# A nanobody against Pantoea superoxide dismutase

The nanobody covered a patch of helix, strand and loop on its target, a superoxide dismutase from Pantoea (the sequence may represent one domain). Valines and an isoleucine gave this surface a nonpolar middle, bordered by acidic residues and arginines.

Target sequence: MKFLVLLTPVAGRDPAEFRPYAVAEMQAVWNDYKAGALREIYFSPSPLIVSVIYETSARDELETLVARLPMVEADLLSVQIVEMGPMHSFEVLFAPTAA

Starting nanobody: QVQLVESGGGLVQAGGSLRLSCAVSGRTDNVLVHGWFRQAPGKEREFVATILWFRGRLLYADSVKGRFTISRDTAKNMVFLQMNSLKIEDTALYYCAVSLTYRAKRLRLPSDYDYWGQGTQVTVSS

Computed backbone of the complex, before any changes:
């Protein structure tokens, strides 16, 4: 199963609150990458969003990995999850001529 | 879009029990938080209970702790509120709510929730 996870700073947090977690957060990301669950990660500065592509065998596995991120546990990041599937609309390119 | 429909409200004597249900439909795979709120006549909407998408982590208002239980059936996209030992002050319109955003804390405000049901009336008589 493939997921887009959006991580955004909780409103009103001082940027200095994030600094103590920086190494632990990156270590957790690296560990999930080495395990093959975290596939891609990107940073957007305006608005500040971290976008992560996960691939896991079950939604419960994804949920556990995301909930354990140090900055999520510390209530510094908000989480949104979008489950993704195949782009079925490509099928229109291979369908017989429409009746 | 997510649609919510509450049911199970009604009249009950003090000390009795009711079970509220919330059917969740639409883009349910994006839902991260389920909550119950209530509004008595002339009062603001107040927090009752919340259940998170992972590990079934639960939060309750102090006024209902030990008497109410929130649960869910993810296979059926249903959320429940079991209300025991009901008191007259529990009389209210009960709302189911969901959020597409998760935070580790601060899930007790109506502004933390994105979609709401129409409400189901619970009336507790003496």
């Amino acid at each position: 199963m493939k997921f887009l996870v959006l991580l955004t700073p909780v409103a009103g947090r001082d940027p200095a609150e994030f600094r103590p977690y920086a190494v632990a957060e990156m270590q957790a990301v690296w560990n999930d990458y080495k395990a093959g669950a975290l596939r891609e990660i990107y940073f957007s500065p305006s608005p500040l969003i971290v976008s992560v592509i996960y691939e896991t065998s079950a939604r419960d596995e994804l949920e556990t990995l995301v909930a354990r991120l140090p900055m999520v546990e510390a209530d510094l990041l908000s989480v949104q999850i979008v489950e993704m599937g195949p782009m079925h609309s490509f099928e229109v390119l291979f369908a017989p001529t429409a009746a | 879009q997510v649609q919510l429909v509450e049911s199970g409200g009604g009249l009950v004597q003090a000390g009795g029990s009711l079970r509220l249900s919330c059917a969740v439909s639409g883009r349910t795979d994006n839902v991260l938080v389920h909550g119950w709120f209530r509004q008595a006549p002339g009062k603001e909407r107040e927090f009752v209970a919340t259940i998170l998408w992972f590990r079934g982590r639960l939060l309750y208002a102090d006024s209902v702790k030990g008497r109410f239980t929130i649960s869910r059936d993810t296979a059926k996209n249903m959320v429940f509120l079991q209300m025991n030992s009901l008191k007259i002050e529990d009389t209210a319109l009960y709302y189911c709510a969901v959020s597409l955003t998760y935070r580790a804390k601060r899930l007790r405000l109506p502004s933390d929730y994105d979609y709401w049901g129409q409400g189901t009336q619970v009336t507790v008589s003496s």

Residues are numbered sequentially along each chain, without an antibody numbering scheme. Nothing here was made or assayed: all structures and binding effects were computed.

At the start, the binder's CDR1 lay near target Arg59, Gln80 and Ile81, and CDR2 rested on the helix bearing Glu63 and Ala67. CDR3 followed the strand around target Val79 and reached Glu73 and Asp75. Each candidate carried several binder substitutions and was compared with the parent, the best design so far. Its substitutions were discarded unless it became the parent.

## Asp29→Val + Arg55→Met + Tyr102→Ala

Asp29 formed a backbone hydrogen bond to target Arg59 and lay near the like-charged Glu83, while Arg55 had no steady contact. Tyr102 packed against target Val72 and Val79 and paired backbones with Val79.

Predicted binding was greatly reduced, and no reliable pose emerged. Removing the tyrosine ring was a plausible cause, though the other substitutions may have contributed.

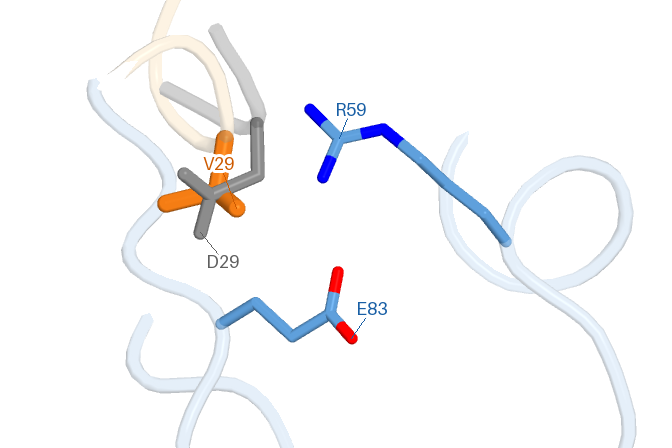
Asp29→Val near target Arg59 and Glu83, laid onto the parent's pose, with the old side chain gray, the new one orange and target residues blue. Here and below, any dashes link polar atoms that lie close in one sampled model; the discussion ignores those that don't recur across predictions.

## Asp29→Ser + Asn30→Ser

In CDR1, Asp29 sat near target Arg59 and Glu83, and Asn30 grazed Ile81, Val82 and Glu83.

This candidate was predicted to bind more tightly and became the parent. Ser29 kept the backbone bond to Arg59 without placing a negative charge near Glu83, which probably helped; Ser30 brushed only Ile81. Binder Trp53 also gained packing on target Val66, and Thr101 a hydrogen bond to Gln80.

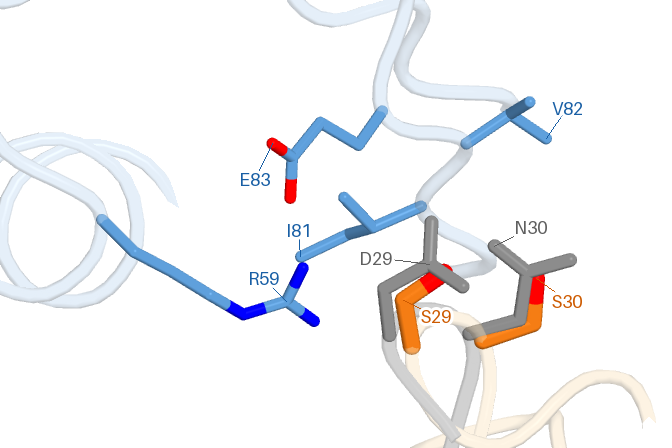
Asp29→Ser + Asn30→Ser with target Arg59, Ile81, Val82 and Glu83.

## Tyr102→Trp + Lys105→Arg

In CDR3, Tyr102 lay on target Val72 and Val79, and Lys105 against Asp75.

Predicted affinity fell sharply. Trp102 kept the tyrosine's contacts and added target Ala67, and Arg105 still touched Asp75. However, binder Trp53 left Val66 and Ile81, and Thr101 lost its bond to Gln80. The larger ring may have displaced neighboring loops.

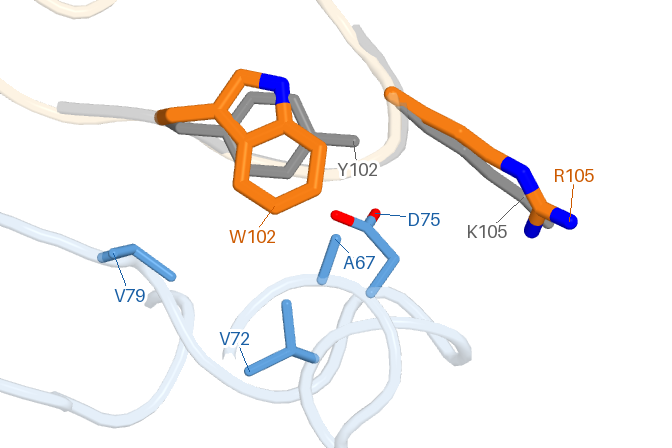
Tyr102→Trp + Lys105→Arg with target Ala67, Val72, Asp75 and Val79.

## Trp53→Val + Ala104→Pro

Trp53 covered target Glu63, Val66 and Ile81. Ala104 touched Glu73 and Asp75, hydrogen-bonding to the latter through its backbone.

The pair was computed to be unfavorable. Val53 reached only Glu63, while Pro104 lay against target Val10, Asp75 and Leu77. Proline has no backbone NH, which could explain the missing bond. Neighboring Arg103 also lost its salt bridge to Asp75.

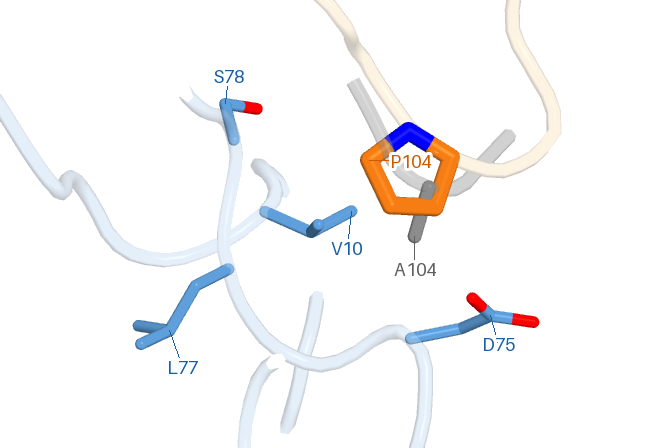
Ala104→Pro with target Val10, Asp75, Leu77 and Ser78, the old binder laid onto the new pose.

## Val31→Leu + Leu100→Met

Both residues were peripheral: Val31 skimmed target Arg59, and Leu100 skimmed Val79 and Gln80.

The candidate was predicted to bind more weakly. Neither replacement gained a contact, and binder Trp53 came away from Glu63, Val66 and Ile81, suggesting an indirect effect on loop placement.

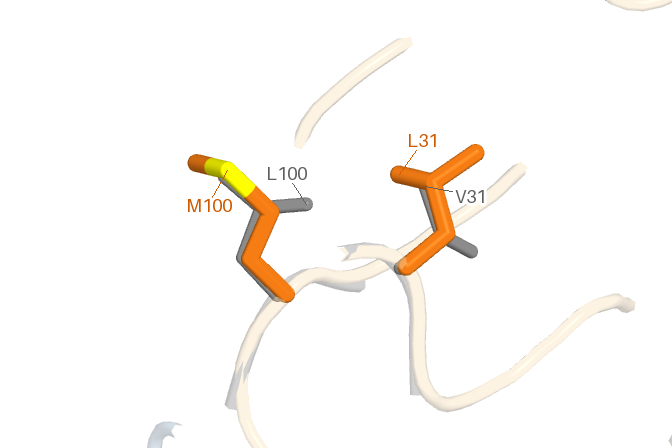
Val31→Leu + Leu100→Met, with no target residue close enough to draw.

## Phe54→Leu + Ala104→Lys

In the parent, Phe54 rested on target Ala67, and Ala104 sat beside the acidic Glu73 and Asp75.

Predicted binding was improved, and both substitutions were carried forward. Leu54 packed against target Glu63. Lys104 kept the backbone bond to Asp75 and added a salt bridge to Glu73. That charge pairing was an attractive explanation, although the leucine's share could not be separated.

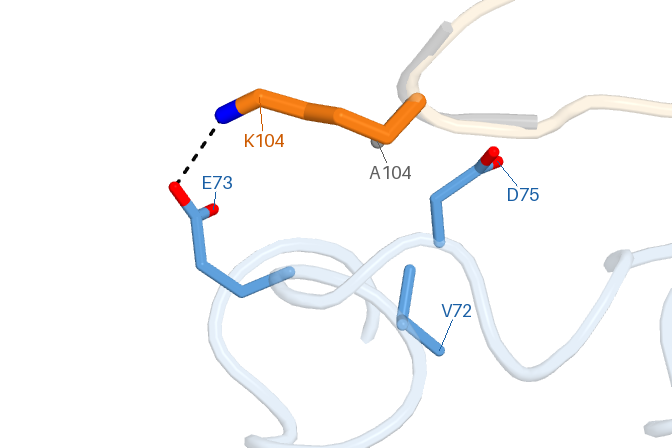
Ala104→Lys with target Val72, Glu73 and Asp75.

## Arg55→Gly + Lys105→Asn

Arg55 had no persistent partner, whereas Lys105 packed against target Asp75 and bonded to it through the backbone.

Predicted affinity fell. Asn105 preserved both interactions and Gly55 lightly touched target Glu63, so the contacts left the decline unexplained.

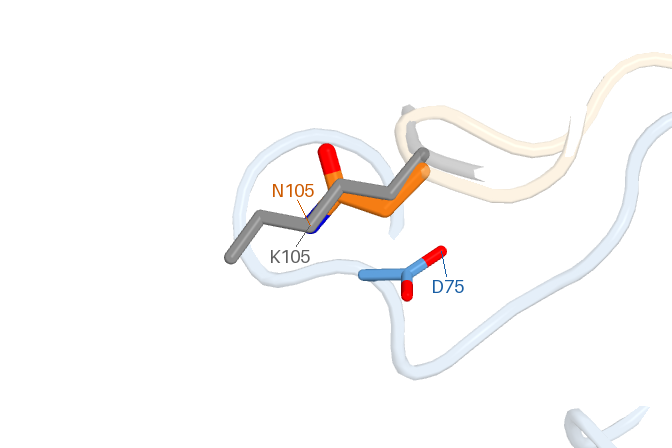
Lys105→Asn beside target Asp75.

## Trp53→Val + Lys105→Asn + Arg108→Leu

Trp53 now only grazed target Glu63, Lys105 held Asp75, and Arg108 made no steady contact.

The combination was computed to be favorable and became the parent. Asn105 added a hydrogen bond to Asp75, and binder Lys104 gained one to the backbone of target Glu73, which may have steadied CDR3. Val53 remained marginal and Leu108 off the interface. Val53 and Asn105 had each appeared in a discarded candidate, so their value may have depended on the accompanying residues.

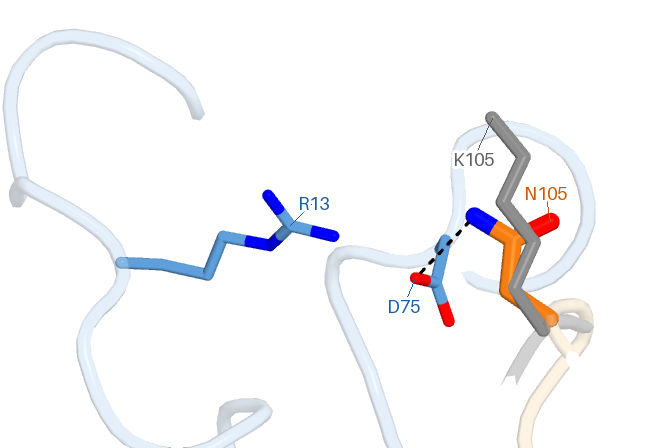
Lys105→Asn with target Arg13 and Asp75.

## Ser30→Thr + Arg103→Phe

Ser30 hydrogen-bonded to the backbone of target Ile81. Arg103 packed on Val10 and formed a salt bridge with Asp75, despite the nearby positive Arg13.

This candidate was predicted to bind far worse, and its pose was uncertain. Phenylalanine cannot form the salt bridge, which seemed a greater disturbance than adding a methyl group at position 30.

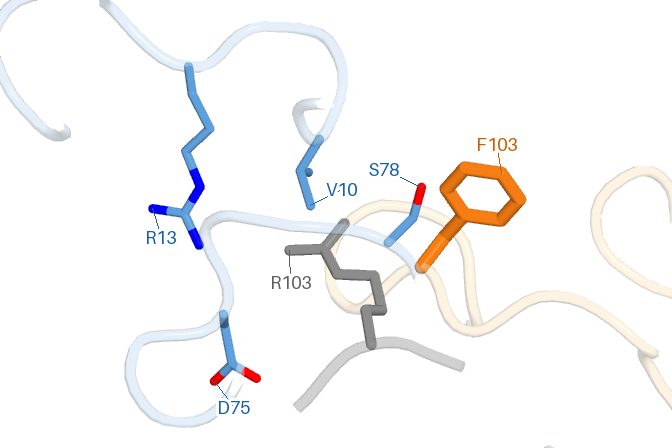
Arg103→Phe with target Val10, Arg13, Asp75 and Ser78.

## Arg55→Leu + Thr101→Arg + Tyr102→Gln

In this parent, Arg55 touched target Ala67, bonded to its backbone and formed a salt bridge with Glu73. Thr101 bonded to Gln80, and Tyr102 covered Val72 and Val79.

Predicted affinity dropped steeply, with no dependable pose. Polar glutamine probably suited the two valines poorly, but three interacting residues had changed at once.

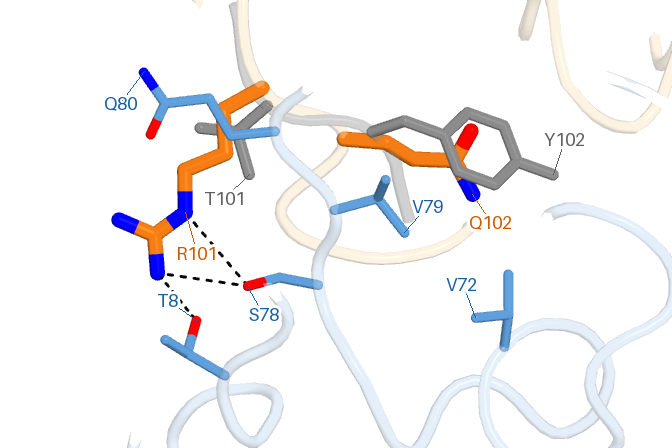
Thr101→Arg + Tyr102→Gln with target Thr8, Val72, Ser78, Val79 and Gln80.

## Leu32→Ile + Arg103→Glu + Lys104→Ile

Leu32 lay across target Val79, Gln80 and Ile81. Arg103 and Lys104 formed salt bridges with Asp75 and Glu73, respectively.

The set was computed to be strongly unfavorable. Ile32 lost Gln80, Glu103 packed on target Val10 and Ser78, and Ile104 merely touched Asp75. Both salt bridges vanished, as did binder Asn105's bonds to Asp75. New CDR1 contacts with Arg59 and Glu83 apparently could not make up for the mismatch at the acidic patch.

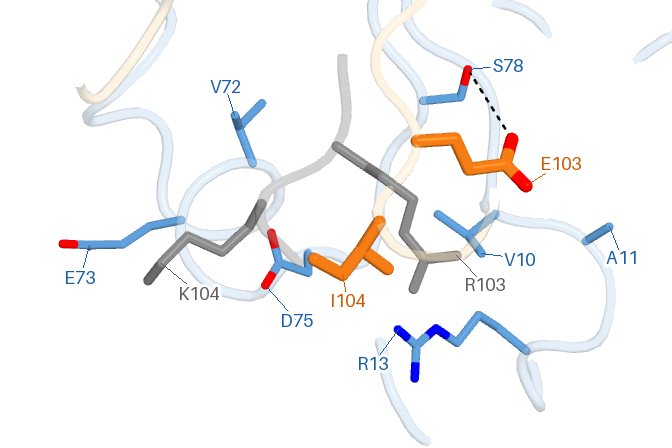
Arg103→Glu + Lys104→Ile with target Val10, Ala11, Arg13, Val72, Glu73, Asp75 and Ser78.

## His34→Leu + Arg55→Gly

His34 had no steady target contact, while Arg55 engaged target Ala67 and Glu73.

Predicted affinity rose, making this the new parent. Leu34 stayed off the interface and Gly55 only brushed Ala67. Binder Lys104 and Asn105 even gave up their recently gained hydrogen bonds. The contacts did not explain the gain; a change within the nanobody was one possibility.

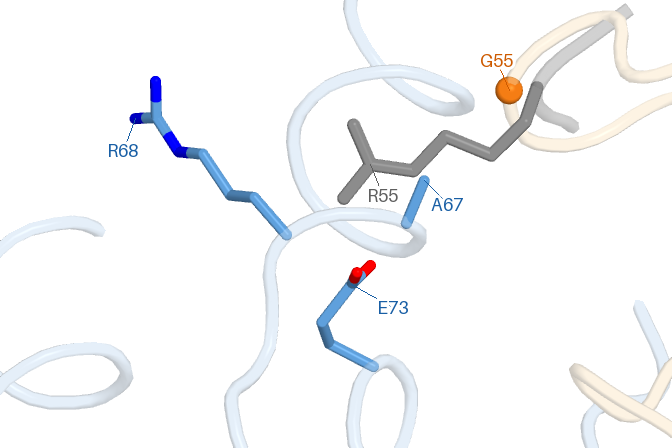
Arg55→Gly with target Ala67, Arg68 and Glu73.

## Leu100→Glu + Lys104→Pro + Asn105→Lys

Leu100 grazed target Val79 and Gln80. Lys104 paired with Glu73, and both it and Asn105 made backbone bonds to Asp75.

Predicted binding was much reduced. Glu100 remained peripheral, while Pro104 and Lys105 touched Asp75 without those bonds. The salt bridge to Glu73 disappeared, along with the hydrogen bonds from binder Ser30 and Thr101. Proline probably disturbed the loop's fit.

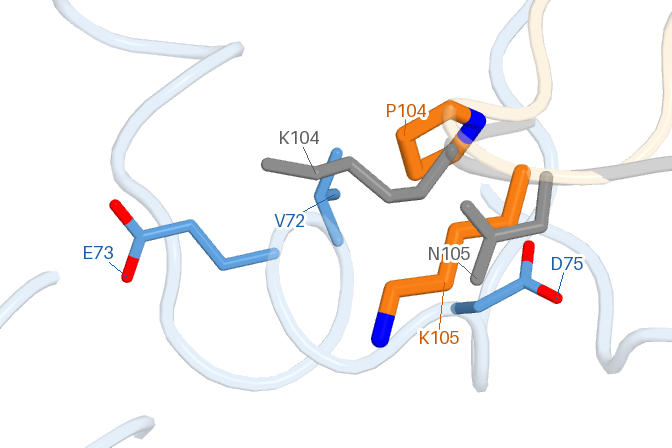
Lys104→Pro + Asn105→Lys with target Val72, Glu73 and Asp75.

## Gly55→Lys + Tyr102→Pro

Gly55 lay at the fringe of target Ala67, and Tyr102 both packed on Val72 and Val79 and paired with Val79's backbone.

The candidate was predicted to bind far more weakly and had no trustworthy pose. Proline removed the aromatic ring and constrained the backbone, likely undermining both roles of position 102.

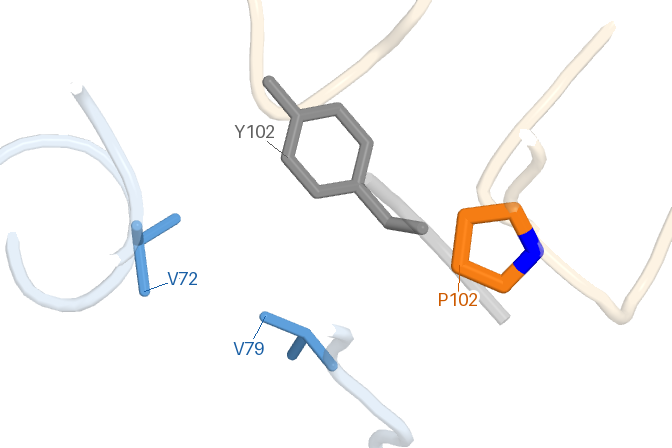
Tyr102→Pro with target Val72 and Val79.

## Thr101→Asp + Tyr102→Ile

These neighbors ran along the target strand, Thr101 bonding to Gln80 and Tyr102 lying against Val79 and Val72.

Again predicted affinity fell sharply, and the binder could not be placed reliably. Isoleucine is nonpolar but may have lacked the ring's reach, or the new charge at 101 may have been poorly tolerated.

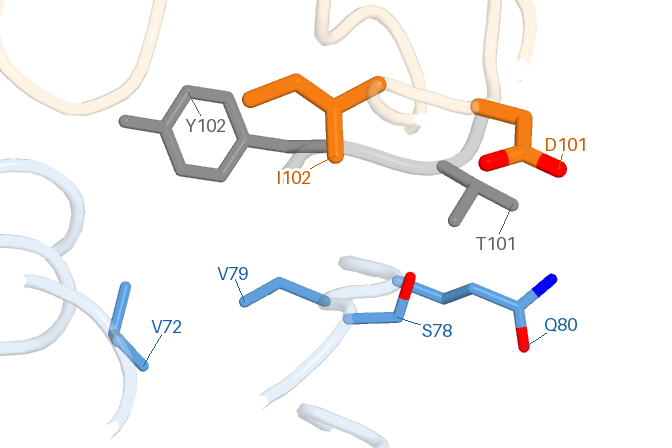
Thr101→Asp + Tyr102→Ile with target Val72, Ser78, Val79 and Gln80.

## Ser30→Asn + Leu100→Glu + Lys104→Ala

Ser30 bonded to target Ile81's backbone, Leu100 skimmed Val79 and Gln80, and Lys104 engaged Glu73 and Asp75.

These substitutions were computed to be highly unfavorable. Asn30 lost the bond to Ile81, Glu100 gained nothing, and Ala104 held Asp75 but not Glu73. Binder Thr101 also released Gln80. Polar losses across the interface probably added up.

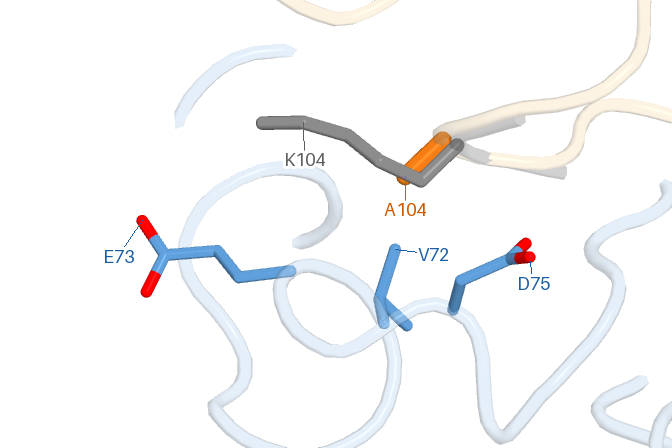
Lys104→Ala with target Val72, Glu73 and Asp75.

## Val31→Thr + Leu54→Phe

Val31 lightly touched target Arg59, while Leu54 packed on Glu63 and Val79.

The candidate was predicted to bind much worse. Thr31 stayed marginal. Phe54 spread over target Glu63, Val66, Ala67 and Ile81, but neither it nor binder Leu32 retained Val79. The bulky ring may have kept the loops from settling onto the strand.

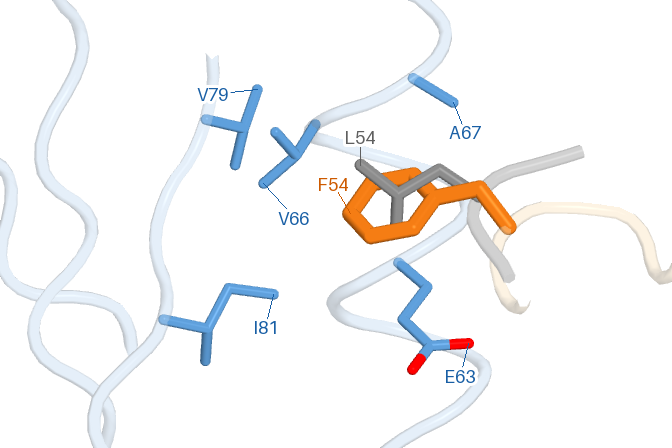
Leu54→Phe with target Glu63, Val66, Ala67, Val79 and Ile81.

## Val31→Phe + Lys104→Pro

Val31 sat at the edge of target Arg59, and Lys104 gripped Glu73 and Asp75.

Predicted binding was greatly reduced. Phe31 made a backbone bond to Arg59, and binder Ser29 and Arg57 gained contacts with target Glu83 and Asp75, respectively. Pro104, however, moved toward Val10 and Leu77, losing its salt bridge and backbone bond, and Tyr102 left target Val72. CDR3 appeared to have slipped.

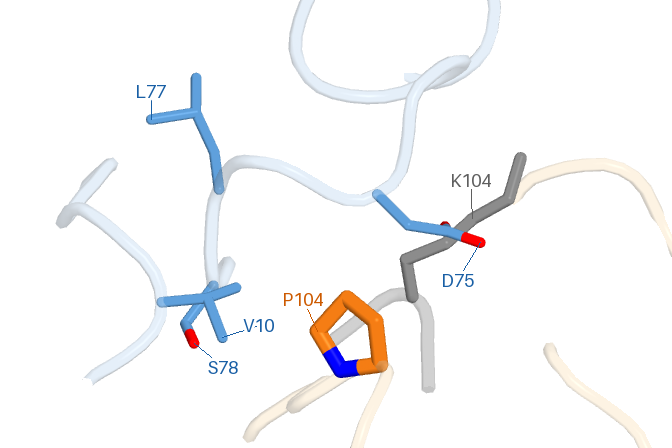
Lys104→Pro with target Val10, Asp75, Leu77 and Ser78, the old binder laid onto the new pose.

## What this target wants from a binder

The best design carried Asp29→Ser + Asn30→Ser + His34→Leu + Trp53→Val + Phe54→Leu + Arg55→Gly + Ala104→Lys + Lys105→Asn + Arg108→Leu. It was predicted to bind far more tightly than the start, with a confidently modelled interface.

Best design: QVQLVESGGGLVQAGGSLRLSCAVSGRTSSVLVLGWFRQAPGKEREFVATILVLGGRLLYADSVKGRFTISRDTAKNMVFLQMNSLKIEDTALYYCAVSLTYRKNRLLLPSDYDYWGQGTQVTVSS

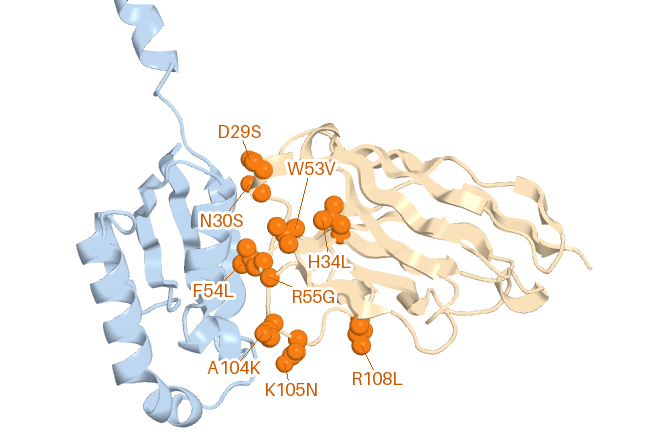
The final complex, with the target pale blue, the binder pale orange and side chains that differ from the start as orange spheres.

Because substitutions always came in groups, the preference at any one position remained an inference. The predictions favored a CDR3 anchored by Tyr102, with its ring on target Val72 and Val79 and its backbone paired to the strand, while Thr101 bonded to Gln80. Beside that anchor they favored positive side chains, Arg103 for target Asp75 and Lys104 for Glu73, with backbone bonds from positions 104 and 105 to Asp75.

In the other loops they favored small, neutral serines at 29 and 30, near target Arg59 and Ile81. Aliphatic Leu32, Val53 and Leu54 together covered target Glu63 and the strand from Val79 to Ile81.

The predictions argued against replacing Tyr102, putting proline at 104, removing the positive charges at 103 and 104, and restoring an acid near target Glu83. Extra bulk at 54 or 102 added contacts, yet in both cases predicted binding was much weaker.